Q: What are the two sequences?

A: The target is an XRE-family helix-turn-helix transcriptional regulator from Halarsenatibacter silvermanii, or possibly one domain of it: MYYYYQKNRLDNLIKHRVERGLTQQDMADYLGMGRSTYQRKEYGENQFLLNESIILMLFFGEPFMDLFGDLFESFARMEVDKNS

The starting binder is a nanobody: QVQLVESGGGLVQAGGSLRLSCAVSGRLPPYPPKGWFRQAPGKEREFVATIGGSGGFTLYADSVKGRFTISRDTAKNMVFLQMNSLKIEDTALYYCAVRRAVRSLLFTPPDQYDYWGQGTQVTVSS

Q: Where do they meet?

A: The site centers on the target's helical residues Arg20, Asp26, Asp29, Tyr30, Asn51, Ile54, Ile55, Leu58 and Phe59, with loop residues such as Leu22 and Gly32. All three of the nanobody's binding loops, CDR1 to CDR3, reach it, and numbering is sequential along each chain. Every structure and outcome here is a model's prediction, with no experiment behind it.

Q: With the starting nanobody as the baseline, what do S54N and R103Y do together?

A: Ser54 in CDR2 hydrogen-bonds to the target's Arg20 and meets its Phe59 through both packing and a backbone bond. Arg103 in CDR3 rests against the target's Gly32. Predicted binding is far weaker. Asn54 keeps the backbone bond but merely leans on Arg20, while Tyr103 trades Gly32 for a backbone bond to the target's Asn51, which the binder's Leu105 stops touching. Either swap could be responsible.

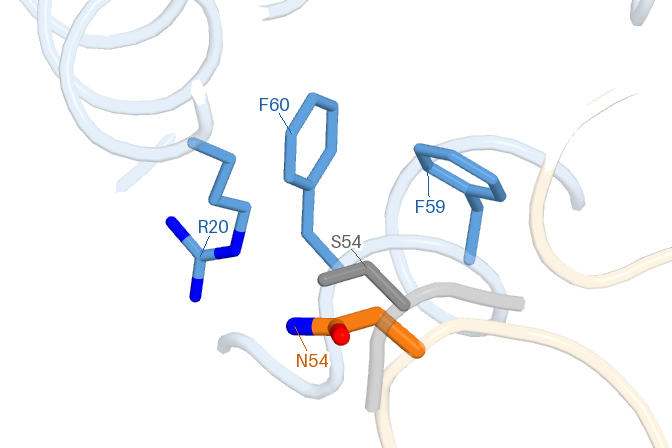
S54N beside the target's Arg20, Phe59 and Phe60, with the old side chain gray, the new one orange and target residues blue. Throughout, dashed lines are the polar contacts of just the one model drawn; the text goes by what most predictions agree on, which may be fewer bonds.

Q: What about R100K?

A: Arg100 in CDR3 only grazes the target's Asp29. The prediction is essentially unchanged, so the baseline stays. Lysine grazes the same residue and preserves the positive charge, which probably makes it an adequate substitute.

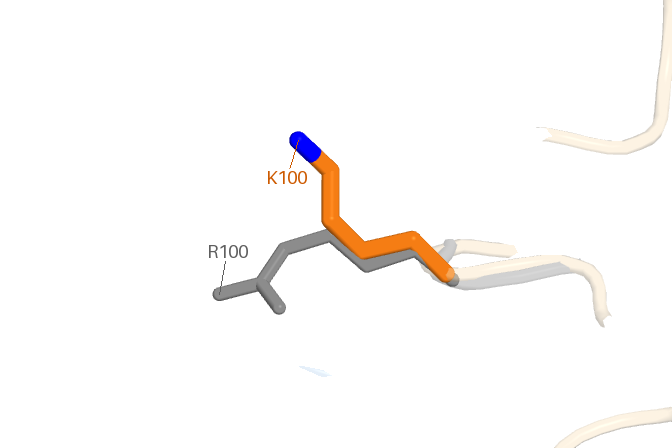
R100K, with no target residue near enough to draw.

Q: And P32I?

A: Pro32 in CDR1 just brushes the target's Tyr30. This is a predicted gain, and the design becomes the baseline. Ile32 packs against Tyr30, and the binder's Arg103 gains a hydrogen bond to the backbone of the target's Gly32. The branched hydrocarbon likely covers the aromatic ring better than proline does.

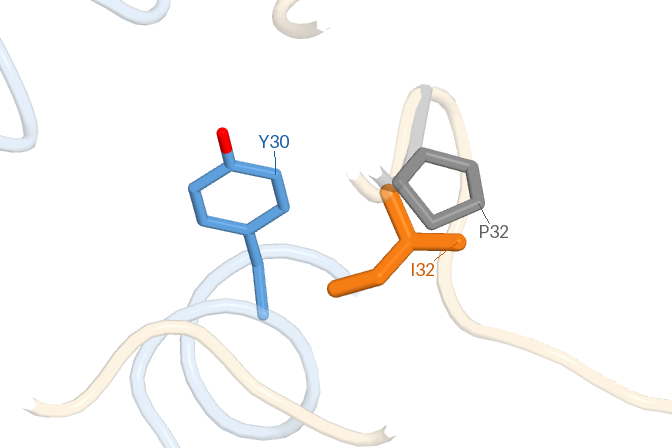
P32I beside the target's Tyr30.

Q: What happens with R100E?

A: Arg100 still has just its faint contact with the target's Asp29. The calculation strongly disfavors the swap, and cannot place the binder reliably. Since lysine is tolerated, charge is a plausible cause: glutamate could repel Asp29 even without close contact.

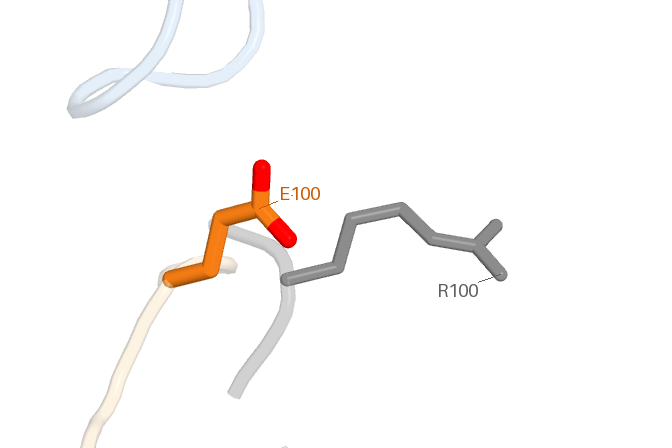
R100E, with no target residue within drawing range.

Q: How does Y31G fare alongside G52I?

A: Tyr31 in CDR1 lies against the target's Leu22 and Phe59, while Gly52 in CDR2 has no consistent contact. The pair brings a predicted loss. Gly31 only skims the target's Tyr30 and Phe59, and Ile52 skims its Tyr30 and Leu58. These light contacts apparently cannot replace an aromatic ring.

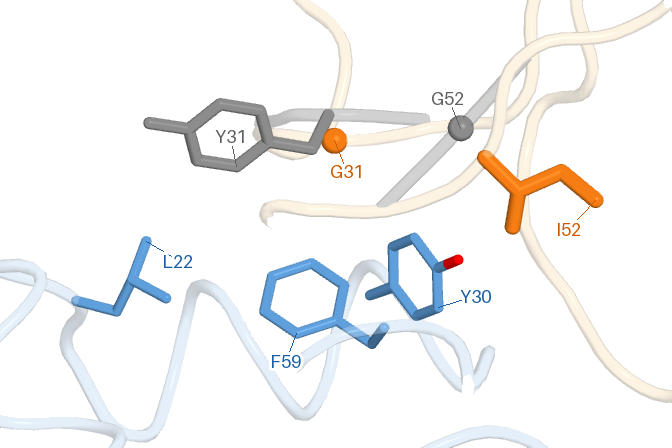
Y31G and G52I with the target's Leu22, Tyr30 and Phe59.

Q: And Y31G alone?

A: This removes the same ring from the target's Leu22 and Phe59. The predicted loss is large. Gly31 retains only a trace of contact with Phe59, and the binder's Arg103 loses its bond to the target's Gly32. The ring seems to anchor CDR1, and the milder loss in the previous design suggests that Ile52 partly compensates for its absence.

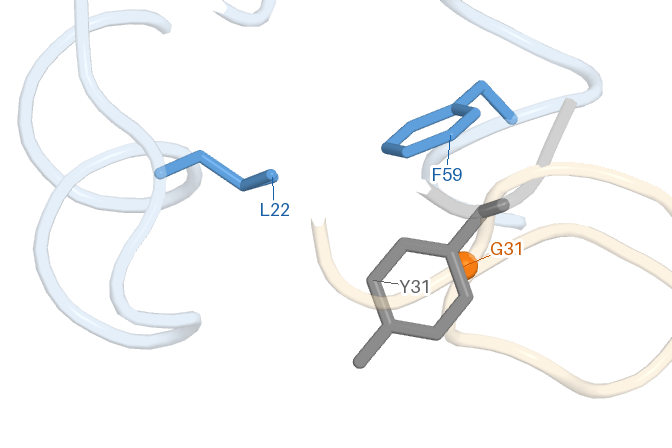
Y31G beside the target's Leu22 and Phe59.

Q: What comes of P30R with G55S?

A: Pro30 in CDR1 sits against the target's Leu22 and Asp26, and Gly55 in CDR2 shares a backbone bond with its Phe59. Predicted binding is stronger, and both swaps join Ile32 in the baseline. The old contacts remain. Arg30 adds a salt bridge to Asp26 and a hydrogen bond to the backbone of the target's Gly21, while Ser55 adds bonds to the backbone of its Leu58 and Phe59. Both appear to supply partners for exposed polar groups, though their contributions cannot be separated.

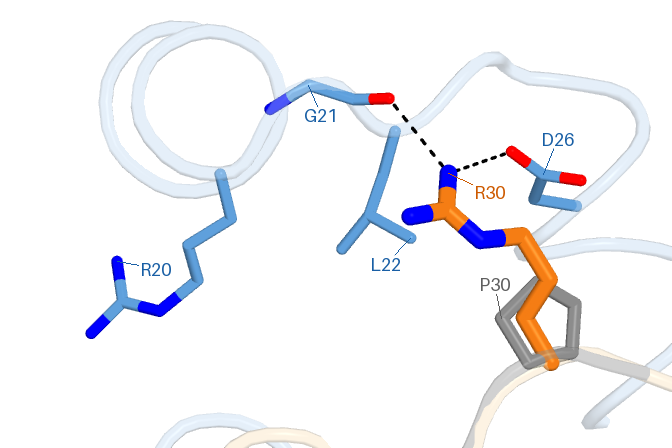
P30R with the target's Arg20, Gly21, Leu22 and Asp26.

Q: What about S54I with R103T?

A: Ser54 bonds to the target's Arg20 and holds its Phe59. Arg103 now touches and bonds to the target's Gly32, and makes a backbone bond to its Asn51. The calculation finds little difference, and the baseline stands. Ile54 gives up the Arg20 bond but keeps the backbone bond and nestles against the target's Arg20, Phe59 and Phe60, with the binder's Ser55 also reaching Phe60. Thr103 keeps only the Asn51 bond. Extra packing may offset the missing hydrogen bonds.

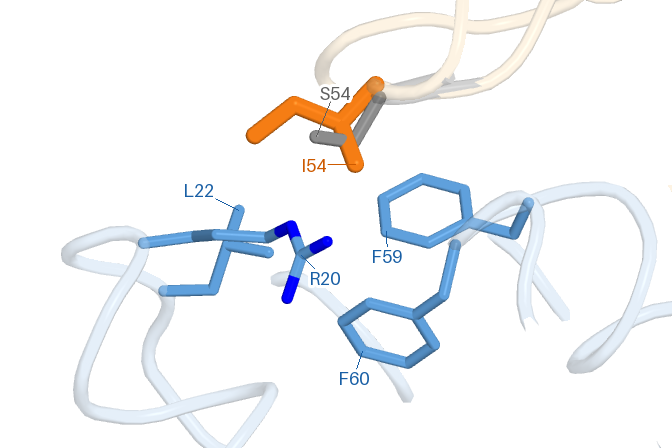
S54I among the target's Arg20, Leu22, Phe59 and Phe60.

Q: How does F107Y do?

A: Phe107 in CDR3 rests on the target's Leu58. There is no clear predicted change, so phenylalanine stays. Tyrosine makes the same contact, although the binder's Arg103 loses its bond to the target's Asn51. The ring probably does the work, with the hydroxyl adding little.

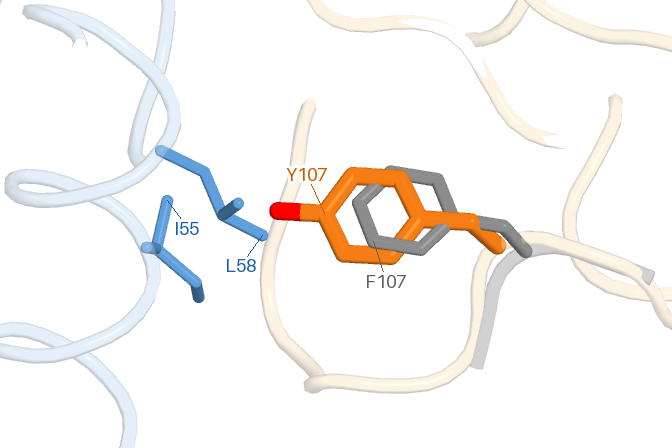
F107Y beside the target's Ile55 and Leu58.

Q: And G53L combined with V102A?

A: Gly53 in CDR2 lightly touches the target's Tyr30 and Phe59. Val102 in CDR3 presses against the target's Tyr30 and Ile55 and shares a backbone bond with Tyr30. Predicted binding is much weaker, and no dependable arrangement emerges. Leucine may crowd a tight spot, or alanine may leave a hydrophobic gap; this design cannot tell the two apart.

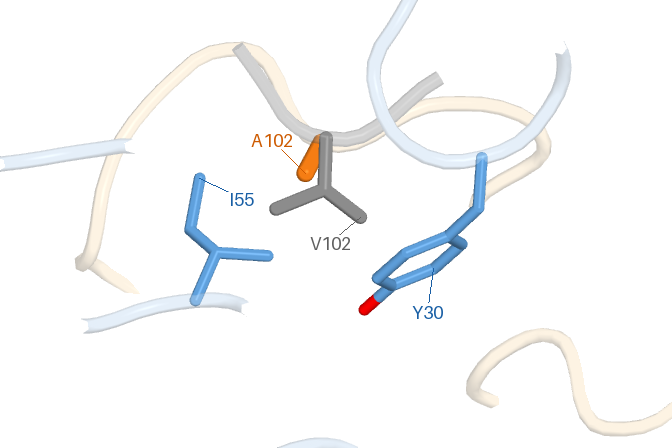
V102A beside the target's Tyr30 and Ile55.

Q: What if G53L comes with S55Y?

A: Gly53 lies just by the target's Tyr30 and Phe59, and Ser55 bonds to the backbone of its Leu58 and Phe59. The pair is heavily disfavored by the calculation. Leu53 does contact Leu58 and Phe59, and Tyr55 reaches the target's Phe60 and Gly61 while still bonding to Leu58. But Tyr55 loses the Phe59 bonds, even as the binder's Ser54 gains one. The binder's Phe57 also leaves Leu58, and its Leu105 leaves the target's Asn51. The added bulk seems to shift the fit.

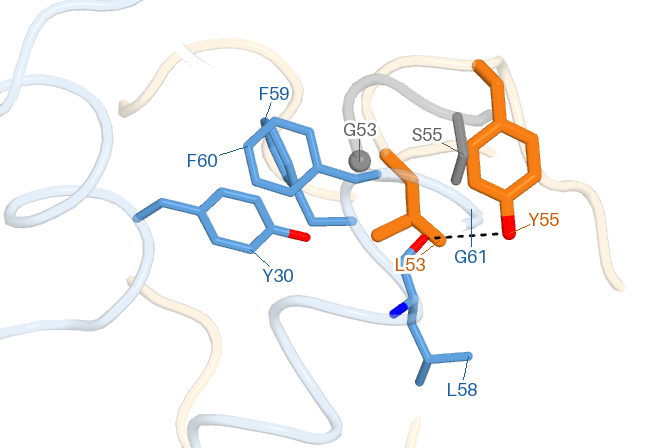
G53L and S55Y with the target's Tyr30, Leu58, Phe59, Phe60 and Gly61.

Q: What does S104V do?

A: Ser104 in CDR3 makes glancing contact with the target's Asn51 and Ile55. A large predicted loss follows, with the binder's position left uncertain. Such slight contacts do not explain it, though a branched side chain might disturb the loop.

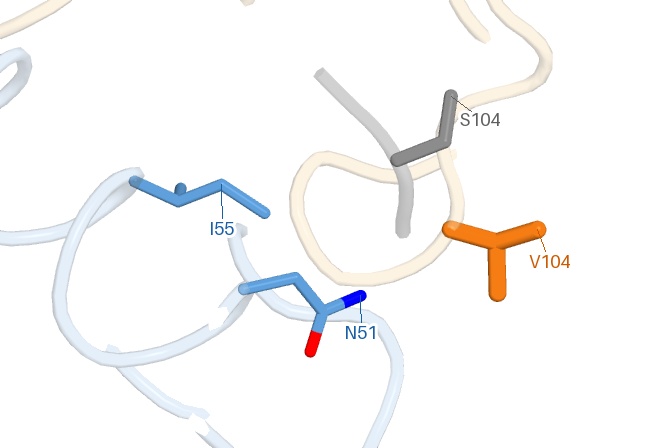
S104V laid onto the baseline's pose, beside the target's Asn51 and Ile55.

Q: And P33R with S104Y?

A: Pro33 in CDR1 lies against the target's Tyr30, and Ser104 sits at the edge of its Asn51 and Ile55. Predicted binding drops sharply, and the model settles on no convincing complex. Both replacements are much larger, so crowding is plausible, as is a change in loop shape without the proline. Neither swap can be singled out.

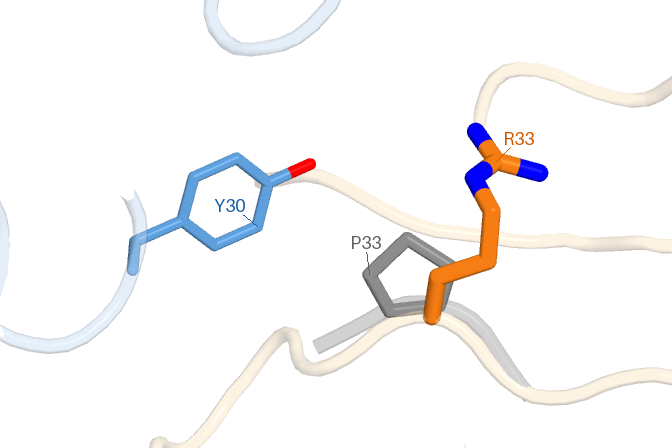
P33R laid onto the baseline's pose, beside the target's Tyr30.

Q: How about L105Y?

A: Leu105 in CDR3 spans the target's Asn51, Ile54 and Ile55. The prediction comes out about level, and leucine stays. Tyr105 holds Asn51 and Ile54 but loses Ile55, suggesting that this spot accepts more than one large, mostly nonpolar shape.

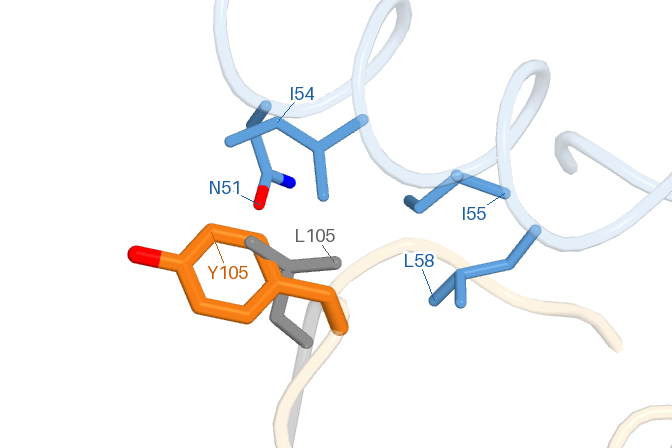
L105Y with the target's Asn51, Ile54, Ile55 and Leu58.

Q: What does Y31G do now that the baseline carries Arg30 and Ser55?

A: Tyr31 still bridges the target's Leu22 and Phe59. The calculation strongly disfavors its removal, and yields no trustworthy placement. The added polar contacts apparently cannot stand in for the ring.

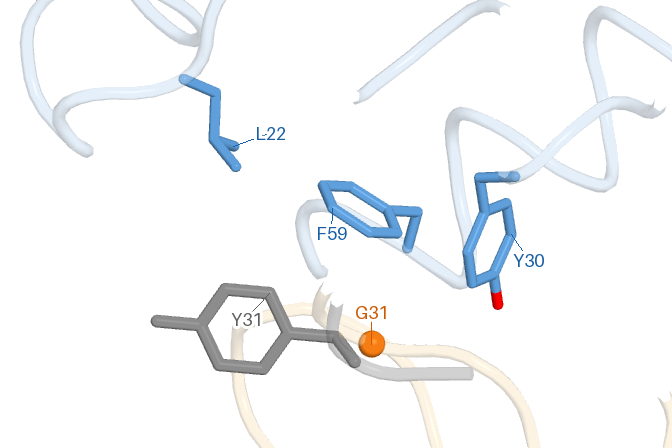
Y31G laid onto the baseline's pose, with the target's Leu22, Tyr30 and Phe59.

Q: And Y31K with S55T?

A: Tyr31 covers the target's Leu22 and Phe59, while Ser55 bonds to the backbone of its Leu58 and Phe59. The result is a large predicted loss, without a reliable structure. Charged lysine is probably a poor match for that hydrophobic patch, but threonine's extra methyl group could also contribute.

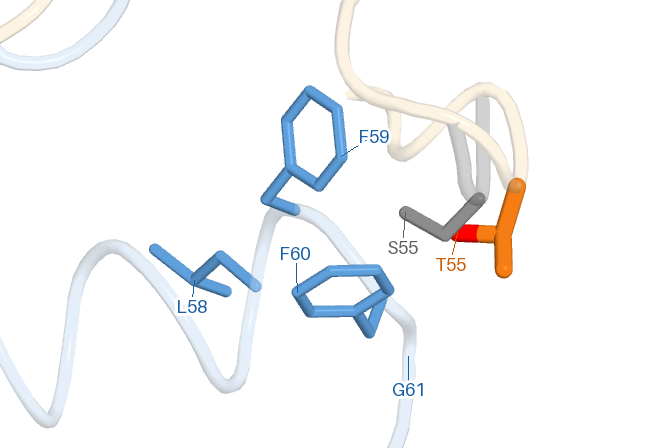
S55T laid onto the baseline's pose, with the target's Leu58, Phe59, Phe60 and Gly61.

Q: What about G53R on its own?

A: Gly53 has only marginal contact with the target's Tyr30 and Phe59. Predicted binding is far weaker, and the binding geometry becomes uncertain. Taken with the leucine designs, this suggests that there is little room for a large side chain, or that the loop needs glycine's flexibility.

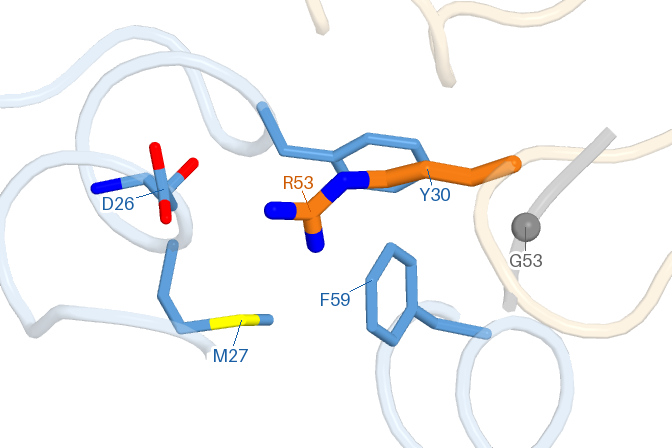
G53R laid onto the baseline's pose, with the target's Asp26, Met27, Tyr30 and Phe59.

Q: How does Y31G fare with R103T?

A: Tyr31 leans on the target's Leu22 and Phe59, and Arg103 bonds to its Gly32 and Asn51. The calculation weighs heavily against the pair. Gly31 makes no lasting contact, and Thr103 only brushes the target's Asp29 and Tyr30. Y31G is costly alone, whereas R103T is tolerated alongside S54I, so the missing ring is the likelier cause.

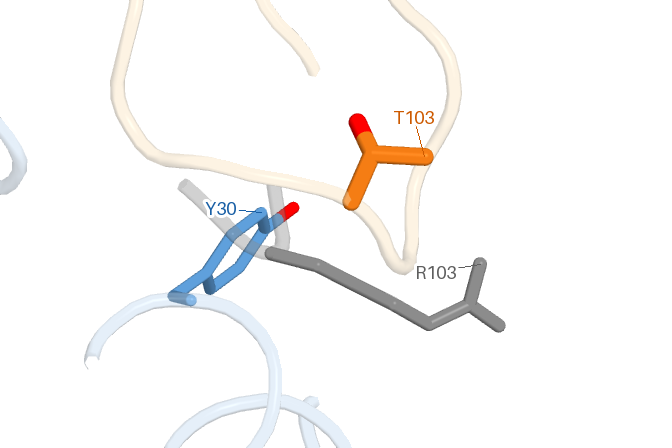
R103T near the target's Tyr30, with the baseline binder laid onto the new pose.

Q: And I32L?

A: Ile32 sits against the target's Tyr30. This swap gives a predicted loss. Leucine still meets Tyr30, but the binder's Pro29 loses that ring and its Arg30 no longer packs against the target's Asp26. Isoleucine's branch close to the backbone may position CDR1 better.

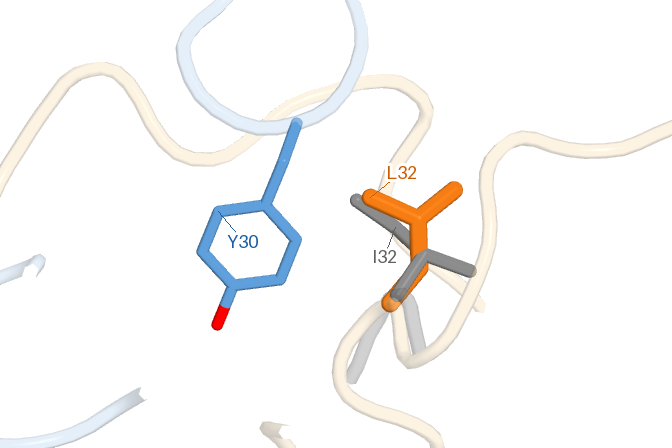
I32L beside the target's Tyr30.

Q: Which design comes out best overall?

A: The one carrying P30R, P32I and G55S. Its predicted binding is far stronger than the starting nanobody's, and its interface is modelled with confidence. Its sequence is: QVQLVESGGGLVQAGGSLRLSCAVSGRLPRYIPKGWFRQAPGKEREFVATIGGSSGFTLYADSVKGRFTISRDTAKNMVFLQMNSLKIEDTALYYCAVRRAVRSLLFTPPDQYDYWGQGTQVTVSS

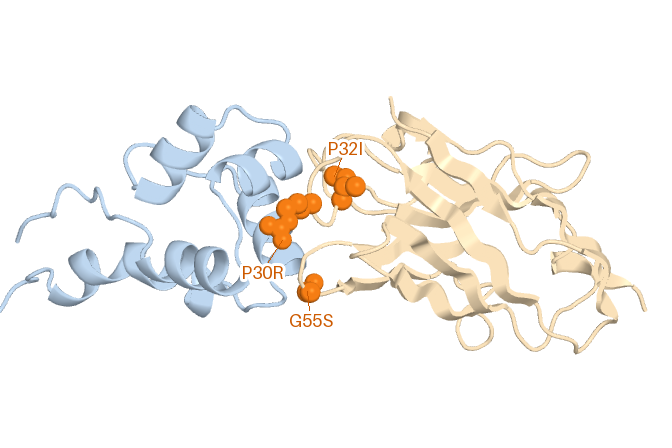
The final complex, target pale blue and binder pale orange, with the side chains changed by P30R, P32I and G55S as orange spheres.

Q: So what does this target want from a binder?

A: The predictions favor hydrophobic cover bordered by polar contacts. On the binder, that means an aromatic Tyr31 against the target's Leu22 and Phe59, and Ile32, Pro33 and Val102 around its Tyr30. The binder's Phe57, Leu105 and Phe107 cover the helix bearing the target's Ile54, Ile55 and Leu58, with tyrosine tolerated at 105 or 107. Favored as a pair are the binder's Arg30, which salt-bridges to the target's Asp26, and its small Ser55, which bonds to the backbone of the target's Leu58 and Phe59.

The predictions also favor a positive charge at binder position 100, glycine at 53 and serine at 104. They argue against removing the ring at 31, putting leucine at 32 or an acid at 100, and enlarging 53 or 104, even though those last two hardly contact the target.